# Mutating a minibinder at its interface with NusB

The target was the bacterial transcription antitermination protein NusB.

Target sequence: MSGSSRHLARRAAIQALYQWEMTQQPRLEIEKYFLADDRLKKTDNAYFQELIREIPRLVEDIDSSLLPYIDRDIALIDPIEKAVLRLAAYELIHHAEIPYRVVLNEAIELSRTYGSDNGYRFVNGILDKMGAEVRSIEAAANQ

Starting binder sequence: QELRNDNGQTLDEVMRQAAEEAAEVISKKRSRKELRRILEDAVEQLAKALQAPPGPSEEDEEEVREFVQAMMRVFFDGDDDEEFLRRQARR

Backbone model:
Amino acid sequence: MSGSSRHLARRAAIQALYQWEMTQQPRLEIEKYFLADDRLKKTDNAYFQELIREIPRLVEDIDSSLLPYIDRDIALIDPIEKAVLRLAAYELIHHAEIPYRVVLNEAIELSRTYGSDNGYRFVNGILDKMGAEVRSIEAAANQ
Amino acid sequence: QELRNDNGQTLDEVMRQAAEEAAEVISKKRSRKELRRILEDAVEQLAKALQAPPGPSEEDEEEVREFVQAMMRVFFDGDDDEEFLRRQARR
């Protein structure tokens, strides 16, 4: 399933983005270890590299796009949930070919797997609102 | 001579303690959140030791990066790196 290689890329990207925020290690050093990892052979490596290159580069714009839907300082958000929100927001804005429901479902699954207990509800609420704005034509058509 | 955190622990002592705690969490099938706390505490203590005089060697920095990468895999992937943790606990 081609979606499964992209799913693996998203999982690896969440891990890398969390590590980047927590350790402040250079992105290129983090990328090096992920690309050398044999357990990531089935990953869409080009997509993984895109995510860990583009999301940090655009992080201020991405956070600004999320901010209207967040009820607190983004610095206080759980780092895993923050990584998931950033990835999903990036996909909503920059990958219109990925259906809105796919972006949302992937983000919720990653949040349920790695995030805080009920954190997926927080993620869902934000992305539901942001997706309705950013993908308004698509969202209306699918009702 | 050796880099030490605020509690007097060396890099090896921080890594060994974190690996012991993570292995216990895994063996007792405790929560992924507890693994995360252990990882985050270890990263903090390693960072403190790396900032201590005389500063880290390239070898010190590489060893810490490899340890952190392995701990991240334990947290995200679970049992796949349990053998690595047991080796670290024997440091």

All structures and binding effects described here were predicted by computation, and none was measured.

## Around the target's Tyr18 and Ile80

The first step put valine in place of Arg36, on helix 2 of the binder, and the result was inferior to the starting design by the score. The arginine had formed a salt bridge with the target's Asp78, whereas the short, uncharged valine rested against the target's Ile80. Elsewhere, binder Leu39 settled against Tyr18 of NusB, and binder Phe75 against Ile80. These nonpolar contacts apparently did not make up for the lost charge pair, and the starting sequence remained the working design.

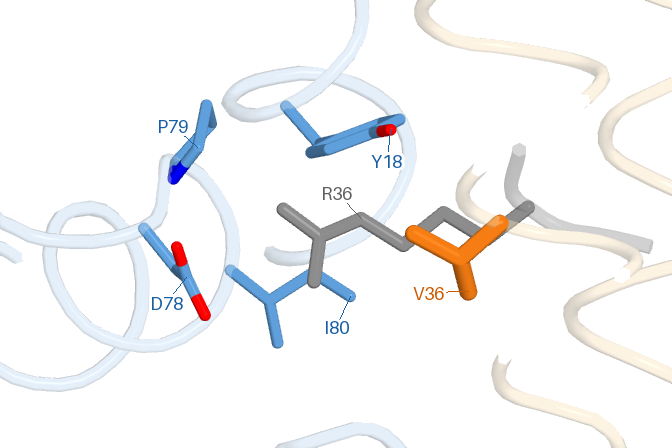
Valine in place of Arg36, near the target's Tyr18, Asp78, Pro79 and Ile80, with the old side chain gray, the new one orange and target residues blue. Throughout, dashed lines are the polar contacts of just the one model drawn; the text counts only contacts that most of the models share.

Phenylalanine in place of Met72, on helix 3, came out about level by the score. The methionine had lain across the target's Gln15, Tyr18, Gln19 and Met22. The ring kept Tyr18 and Gln19, left Gln15 and Met22, and reached Thr23. One large nonpolar side chain seemed able to stand in for another here, but with no gain, Met72 stayed.

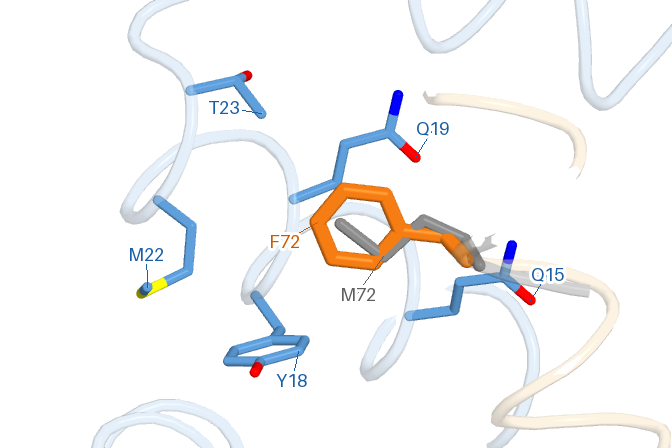
Phenylalanine in place of Met72, with the target's Gln15, Tyr18, Gln19, Met22 and Thr23.

Next came isoleucine in place of Phe75, also on helix 3, which was superior by the score. The phenylalanine had only grazed the target's Ile80 and Tyr114, and the isoleucine made no lasting contact with NusB. New contacts appeared elsewhere: binder Arg36 lay against target Tyr18, binder Val68 against target Thr23, and binder Asp77 against target Arg39. Removing a bulky ring at the edge of the interface may have let the helices seat more closely. Ile75 became part of the working design.

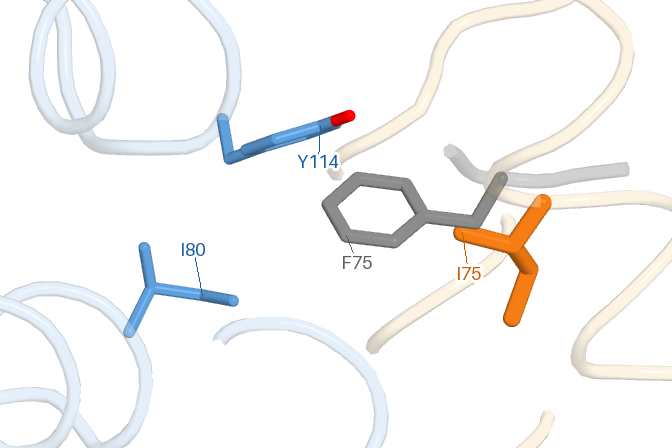
Isoleucine in place of Phe75, with the target's Ile80 and Tyr114.

With histidine in place of the neighboring Phe76, the binder was far inferior by the score. The phenylalanine had nestled among the target's Gln15, Tyr18, Ile80 and Tyr114. Histidine lost Ile80 while keeping the others, and binder Arg36 lost a hydrogen bond it had been making to Tyr18. A smaller, more polar ring was probably a poor match for this largely hydrophobic pocket, and the mutation was dropped.

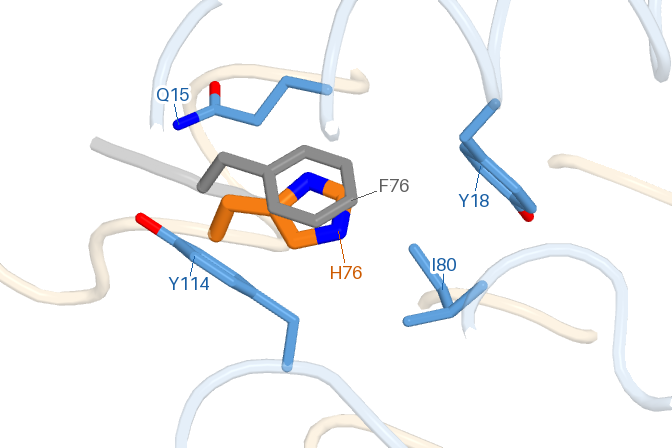
Histidine in place of Phe76, among the target's Gln15, Tyr18, Ile80 and Tyr114.

## The loop after helix 3 and the face around Gln19 and Met22

Alanine in place of the binder's Asp80, in the loop after helix 3, left the score essentially unchanged. This aspartate had paired with the target's Arg39 in the starting model, but in the working design it no longer held on to NusB, and neither did the alanine. There was evidently little to lose or gain, and Asp80 was retained.

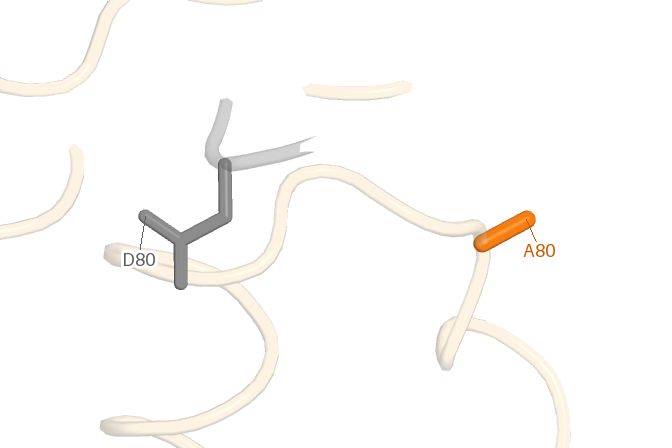
Alanine in place of Asp80, with the old binder laid onto the new pose and no target residue near enough to draw.

The following step, serine in place of Val68 on helix 3, gave a design far inferior by the score. Valine had fitted against the target's Gln19 and Thr23, while serine only brushed those residues and Gln25. Over on helix 2, Arg32 lost its hydrogen bond to the backbone of target Thr113, and Arg36 lost both its hydrogen bond and its packing with Tyr18. Even against polar residues, a branched nonpolar side chain can cover their carbon atoms, and this one may have steadied the whole pose. Val68 was kept.

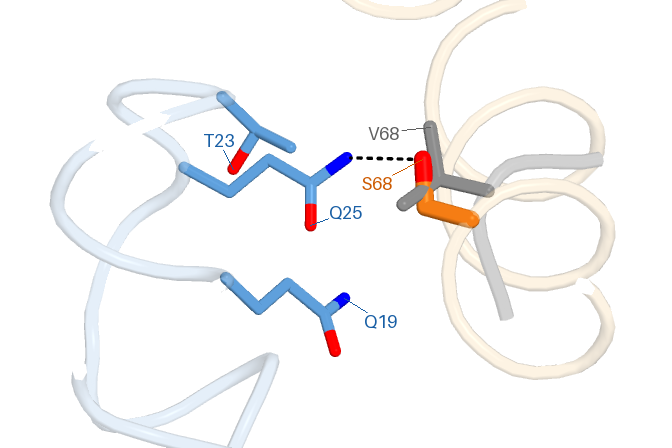
Serine in place of Val68, with the target's Gln19, Thr23 and Gln25.

Isoleucine in place of Glu40, on helix 2, was also far inferior by the score. The glutamate had hydrogen-bonded to the target's Tyr18 while lying against both Tyr18 and Met22. Isoleucine, which has no side-chain acceptor, kept only Met22. Binder Arg36 traded its hydrogen bond to Tyr18 for one to the backbone of target Tyr114, binder Leu39 left Met22, and binder Asp77 stopped resting against target Arg39. The polar contacts around Tyr18 looked more valuable than added hydrophobicity, and Glu40 stayed.

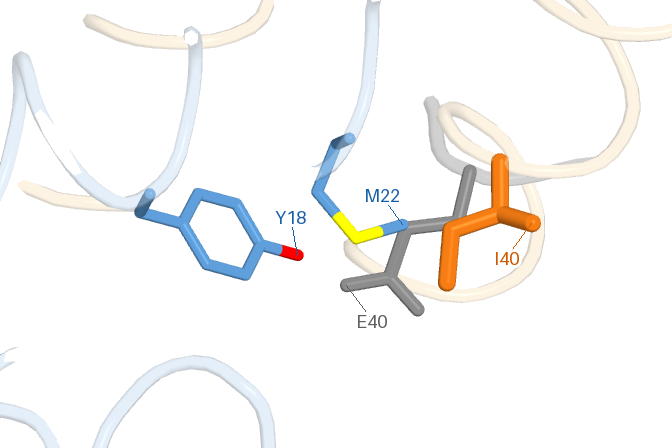
Isoleucine in place of Glu40, with the target's Tyr18 and Met22.

Putting glycine in place of Asp77, late in helix 3, made no real difference by the score. The aspartate had leaned on the target's Arg39 and formed a salt bridge with it, whereas glycine scarcely reached that residue. Charge pairs at the rim of an interface compete with water and often contribute little, which may have been the case here. The mutation was not adopted.

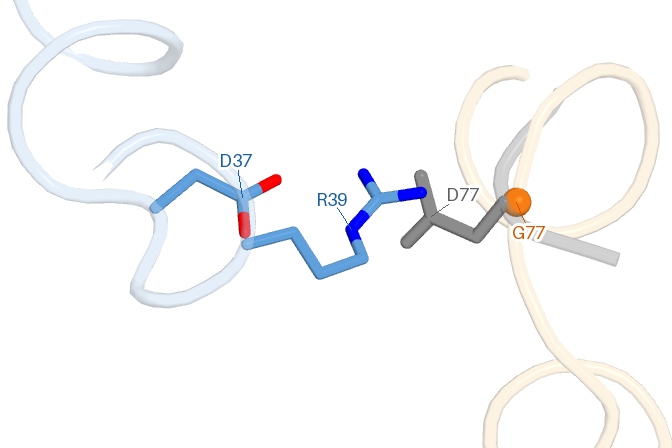
Glycine in place of Asp77, with the target's Asp37 and Arg39.

Glutamine in place of Met72 proved inferior by the score. In the working design, methionine covered the target's Gln15, Tyr18 and Gln19, and glutamine exchanged that packing for a hydrogen bond to Gln19. The two side chains are similar in length, but an amide is costly to pull out of water. Since phenylalanine had been tolerated, the position seemed to call for nonpolar bulk against Tyr18 and Gln19. Methionine was left in place.

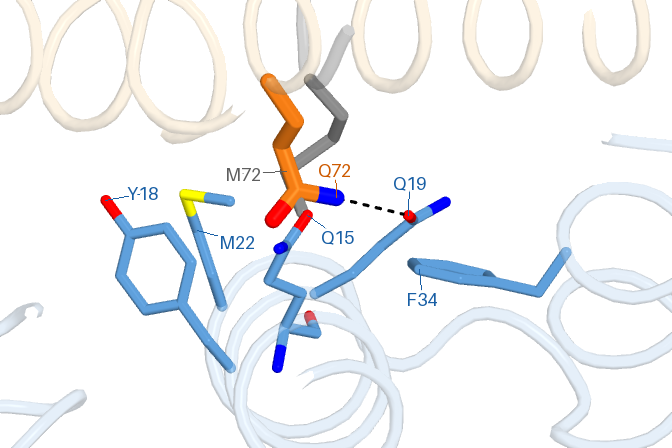
Glutamine in place of Met72, with the target's Gln15, Tyr18, Gln19, Met22 and Phe34.

When alanine was tried in place of Glu40, the design was inferior by the score and was set aside. Alanine lost the glutamate's hold on the target's Tyr18 and made only glancing contact with Met22. Binder Arg32 and Arg36 lost their hydrogen bonds to the target's Thr113 backbone and Tyr18, respectively, and binder Leu39 came off Met22. Both replacements for Glu40 had thus cut its link to Tyr18, a likely common cause. The larger penalty for isoleucine might have reflected awkward bulk.

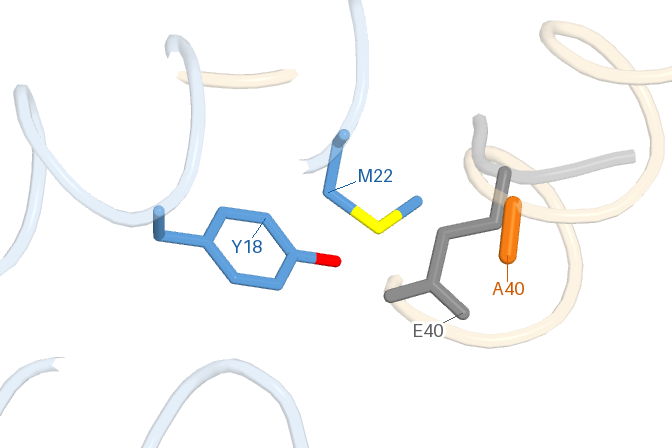
Alanine in place of Glu40, with the target's Tyr18 and Met22.

Isoleucine in place of Val43, further along helix 2, roughly tied with the working design by the score. Both side chains sat against the target's Met22 and Thr23. The extra carbon was accommodated but found no new partner, so valine was apparently large enough, and it remained.

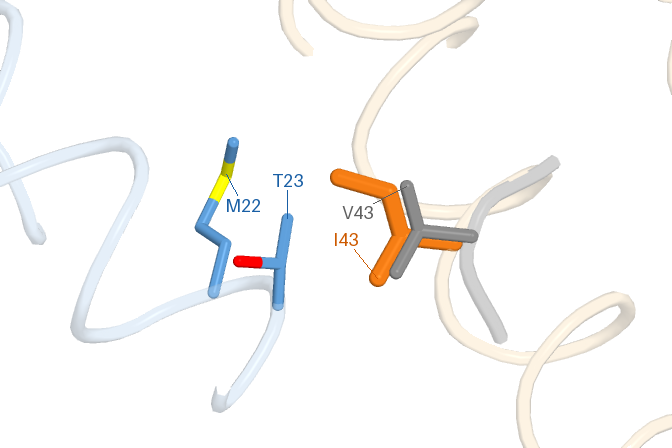
Isoleucine in place of Val43, with the target's Met22 and Thr23.

## The rim near the target's Tyr114 and Arg39

The step with phenylalanine in place of Arg32, on helix 2, was neutral by the score. Arginine had donated a hydrogen bond to the backbone of the target's Thr113, while the ring lay against the adjacent Tyr114. A polar contact and an aromatic one seemed to be worth about the same at this edge. The working design kept Arg32.

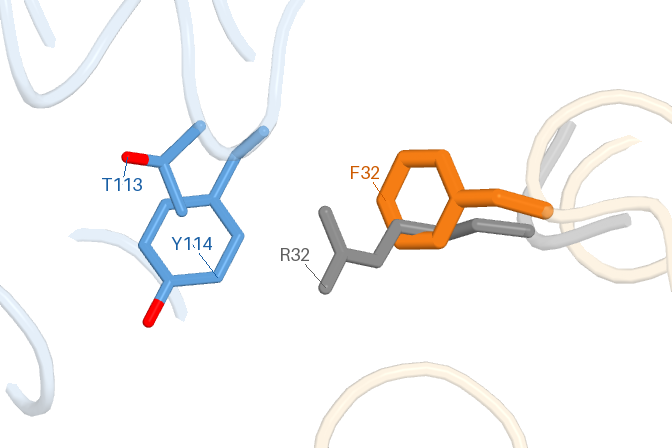
Phenylalanine in place of Arg32, with the target's Thr113 and Tyr114.

Tyrosine in place of Asp77 was likewise neither superior nor inferior by the score. It gave up the salt bridge with the target's Arg39 but still lay against that residue, and it reached Gln15, making both packing contact and a hydrogen bond. With glycine and tyrosine each about as good as aspartate, neither size nor charge appeared to matter much here. Asp77 stayed.

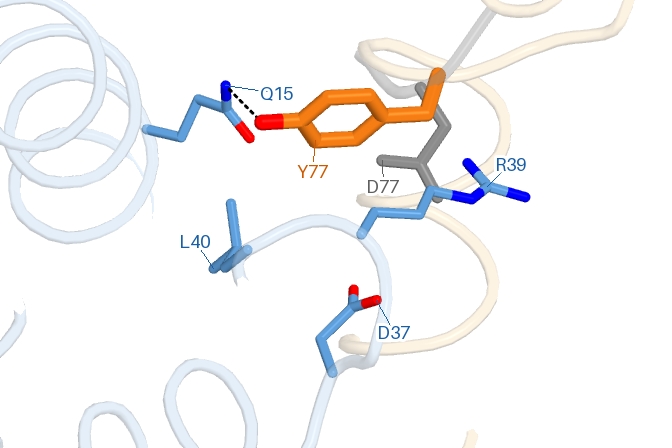
Tyrosine in place of Asp77, with the target's Gln15, Asp37, Arg39 and Leu40.

## Along helix 3 and across to the target's Thr23

Leucine in place of Val74, on helix 3, was superior by the score and joined Ile75 in the working design. Neither valine nor leucine made sustained contact with NusB, so the interface contacts did not explain the gain. Leucine generally suits a helix better than beta-branched valine does, and it may have firmed up the segment carrying Met72 and Phe76.

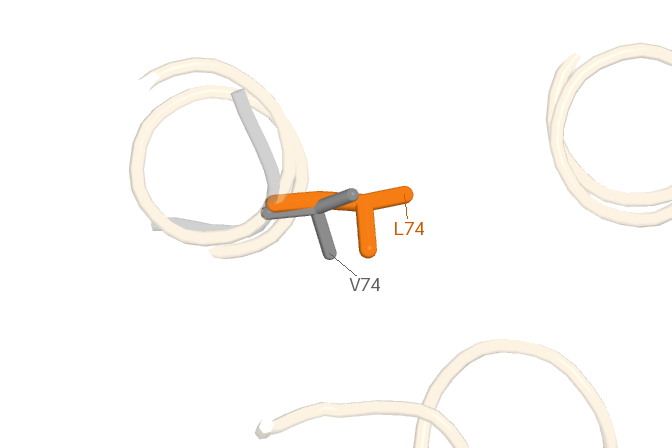
Leucine in place of Val74, with no target residue near enough to draw.

With tyrosine in place of Phe76, the result was far inferior by the score. The new ring met the same target residues as the old one, Gln15, Tyr18, Ile80 and Tyr114, so the contacts gave no reason for the drop. Tyrosine adds only a hydroxyl, which perhaps crowded the pocket or was buried without a partner. Phenylalanine was retained.

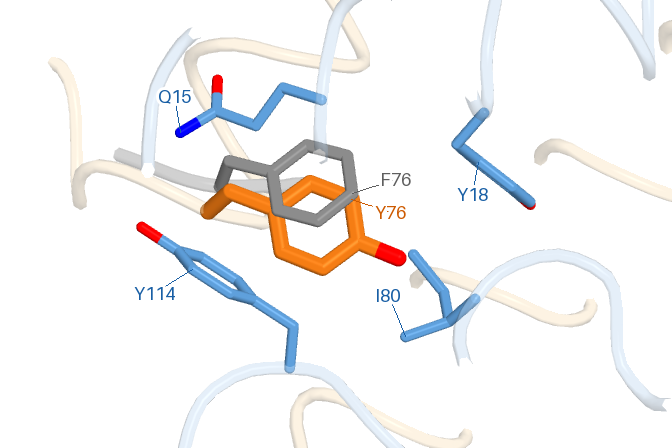
Tyrosine in place of Phe76, among the target's Gln15, Tyr18, Ile80 and Tyr114.

Asparagine in place of Val43, back on helix 2, was inferior by the score. It still touched the target's Thr23, but replaced valine's packing against Met22 with a hydrogen bond to that residue's backbone. Given that isoleucine had been accepted, nonpolar cover for the methionine probably counted for more than the new bond. The mutation was discarded.

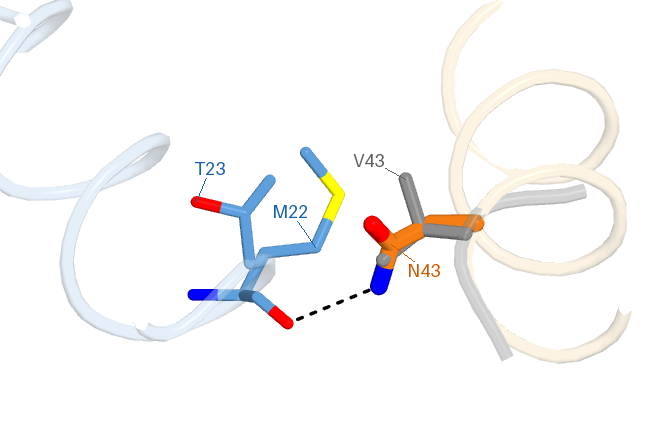
Asparagine in place of Val43, with the target's Met22 and Thr23.

The score hardly moved with serine in place of Glu66, on helix 3. The glutamate had rested against the target's Tyr33 in the starting model, but by this stage it only skimmed the ring, as did the serine. So marginal a contact presumably contributed little, and the working design went unchanged.

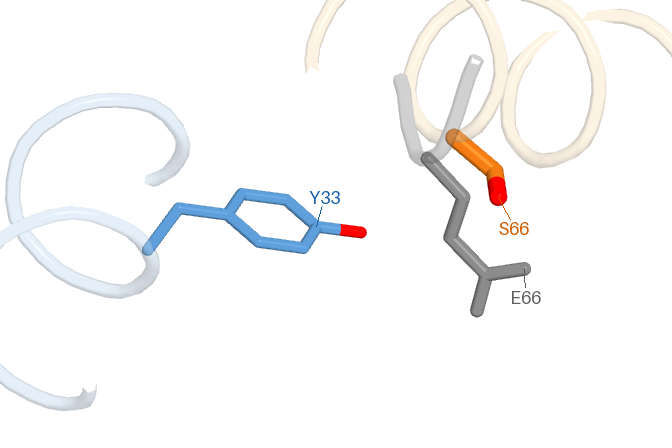
Serine in place of Glu66, with the target's Tyr33.

Leucine in place of Phe76 was far inferior by the score and was not kept. Like phenylalanine, it touched the target's Gln15, Tyr18, Ile80 and Tyr114. Binder Asp77 also gained a hydrogen bond to Gln15, and binder Asp79 a salt bridge with target Arg39, so the contacts alone did not account for the loss. Taken with histidine and tyrosine, this suggested that the pocket selected for the size and flat, nonpolar shape of a phenyl ring.

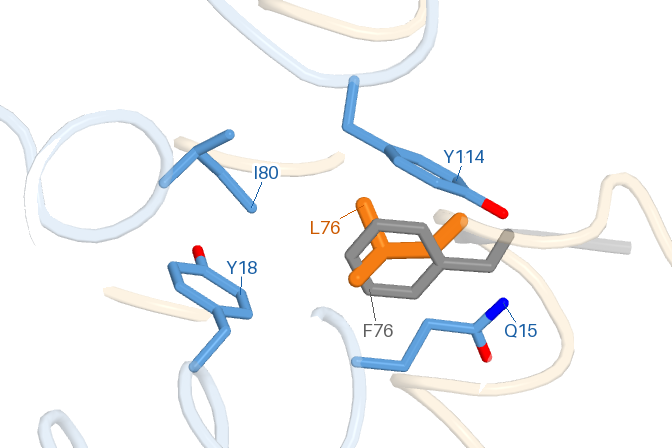
Leucine in place of Phe76, among the target's Gln15, Tyr18, Ile80 and Tyr114.

## The whole interface and what NusB wants from a binder

The best design overall carried isoleucine in place of Phe75 and leucine in place of Val74. It was far superior to the starting design by the score, and its interface was predicted with confidence.

Final binder sequence: QELRNDNGQTLDEVMRQAAEEAAEVISKKRSRKELRRILEDAVEQLAKALQAPPGPSEEDEEEVREFVQAMMRLIFDGDDDEEFLRRQARR

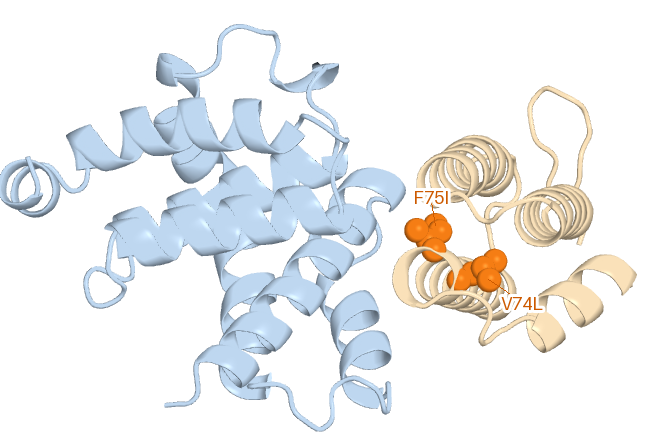
The final complex, with NusB pale blue, the binder pale orange and the side chains that differ from the start as orange spheres.

The predictions favored a nonpolar center made of the binder's Phe76, Met72, Val68 and Val43. Position 76 was the strictest, with only phenylalanine, of the residues tried, suiting the pocket formed by the target's Gln15, Tyr18, Ile80 and Tyr114. Position 72 took methionine or phenylalanine over Tyr18 and Gln19, position 68 favored valine against Gln19 and Thr23, and position 43 took valine or isoleucine against Met22 and Thr23.

Beside that center, the models favored long polar side chains: binder Glu40 hydrogen-bonded to the target's Tyr18, and binder Arg36 engaged both Tyr18 and Asp78. Binder Arg65, Gln69 and Arg73 also made polar contacts, with target Glu29, Gln19 and Asp37 respectively, but their worth was not tested. Binder positions 32, 66, 77 and 80 tolerated the changes tried, while both predicted gains came from aliphatic residues at 74 and 75 that had no firm contact with NusB.

The main things to avoid, by these predictions, were polar replacements in the nonpolar center, even ones that made a new hydrogen bond, nonpolar replacements for Arg36 or Glu40, and the loss of the plain phenyl ring at position 76.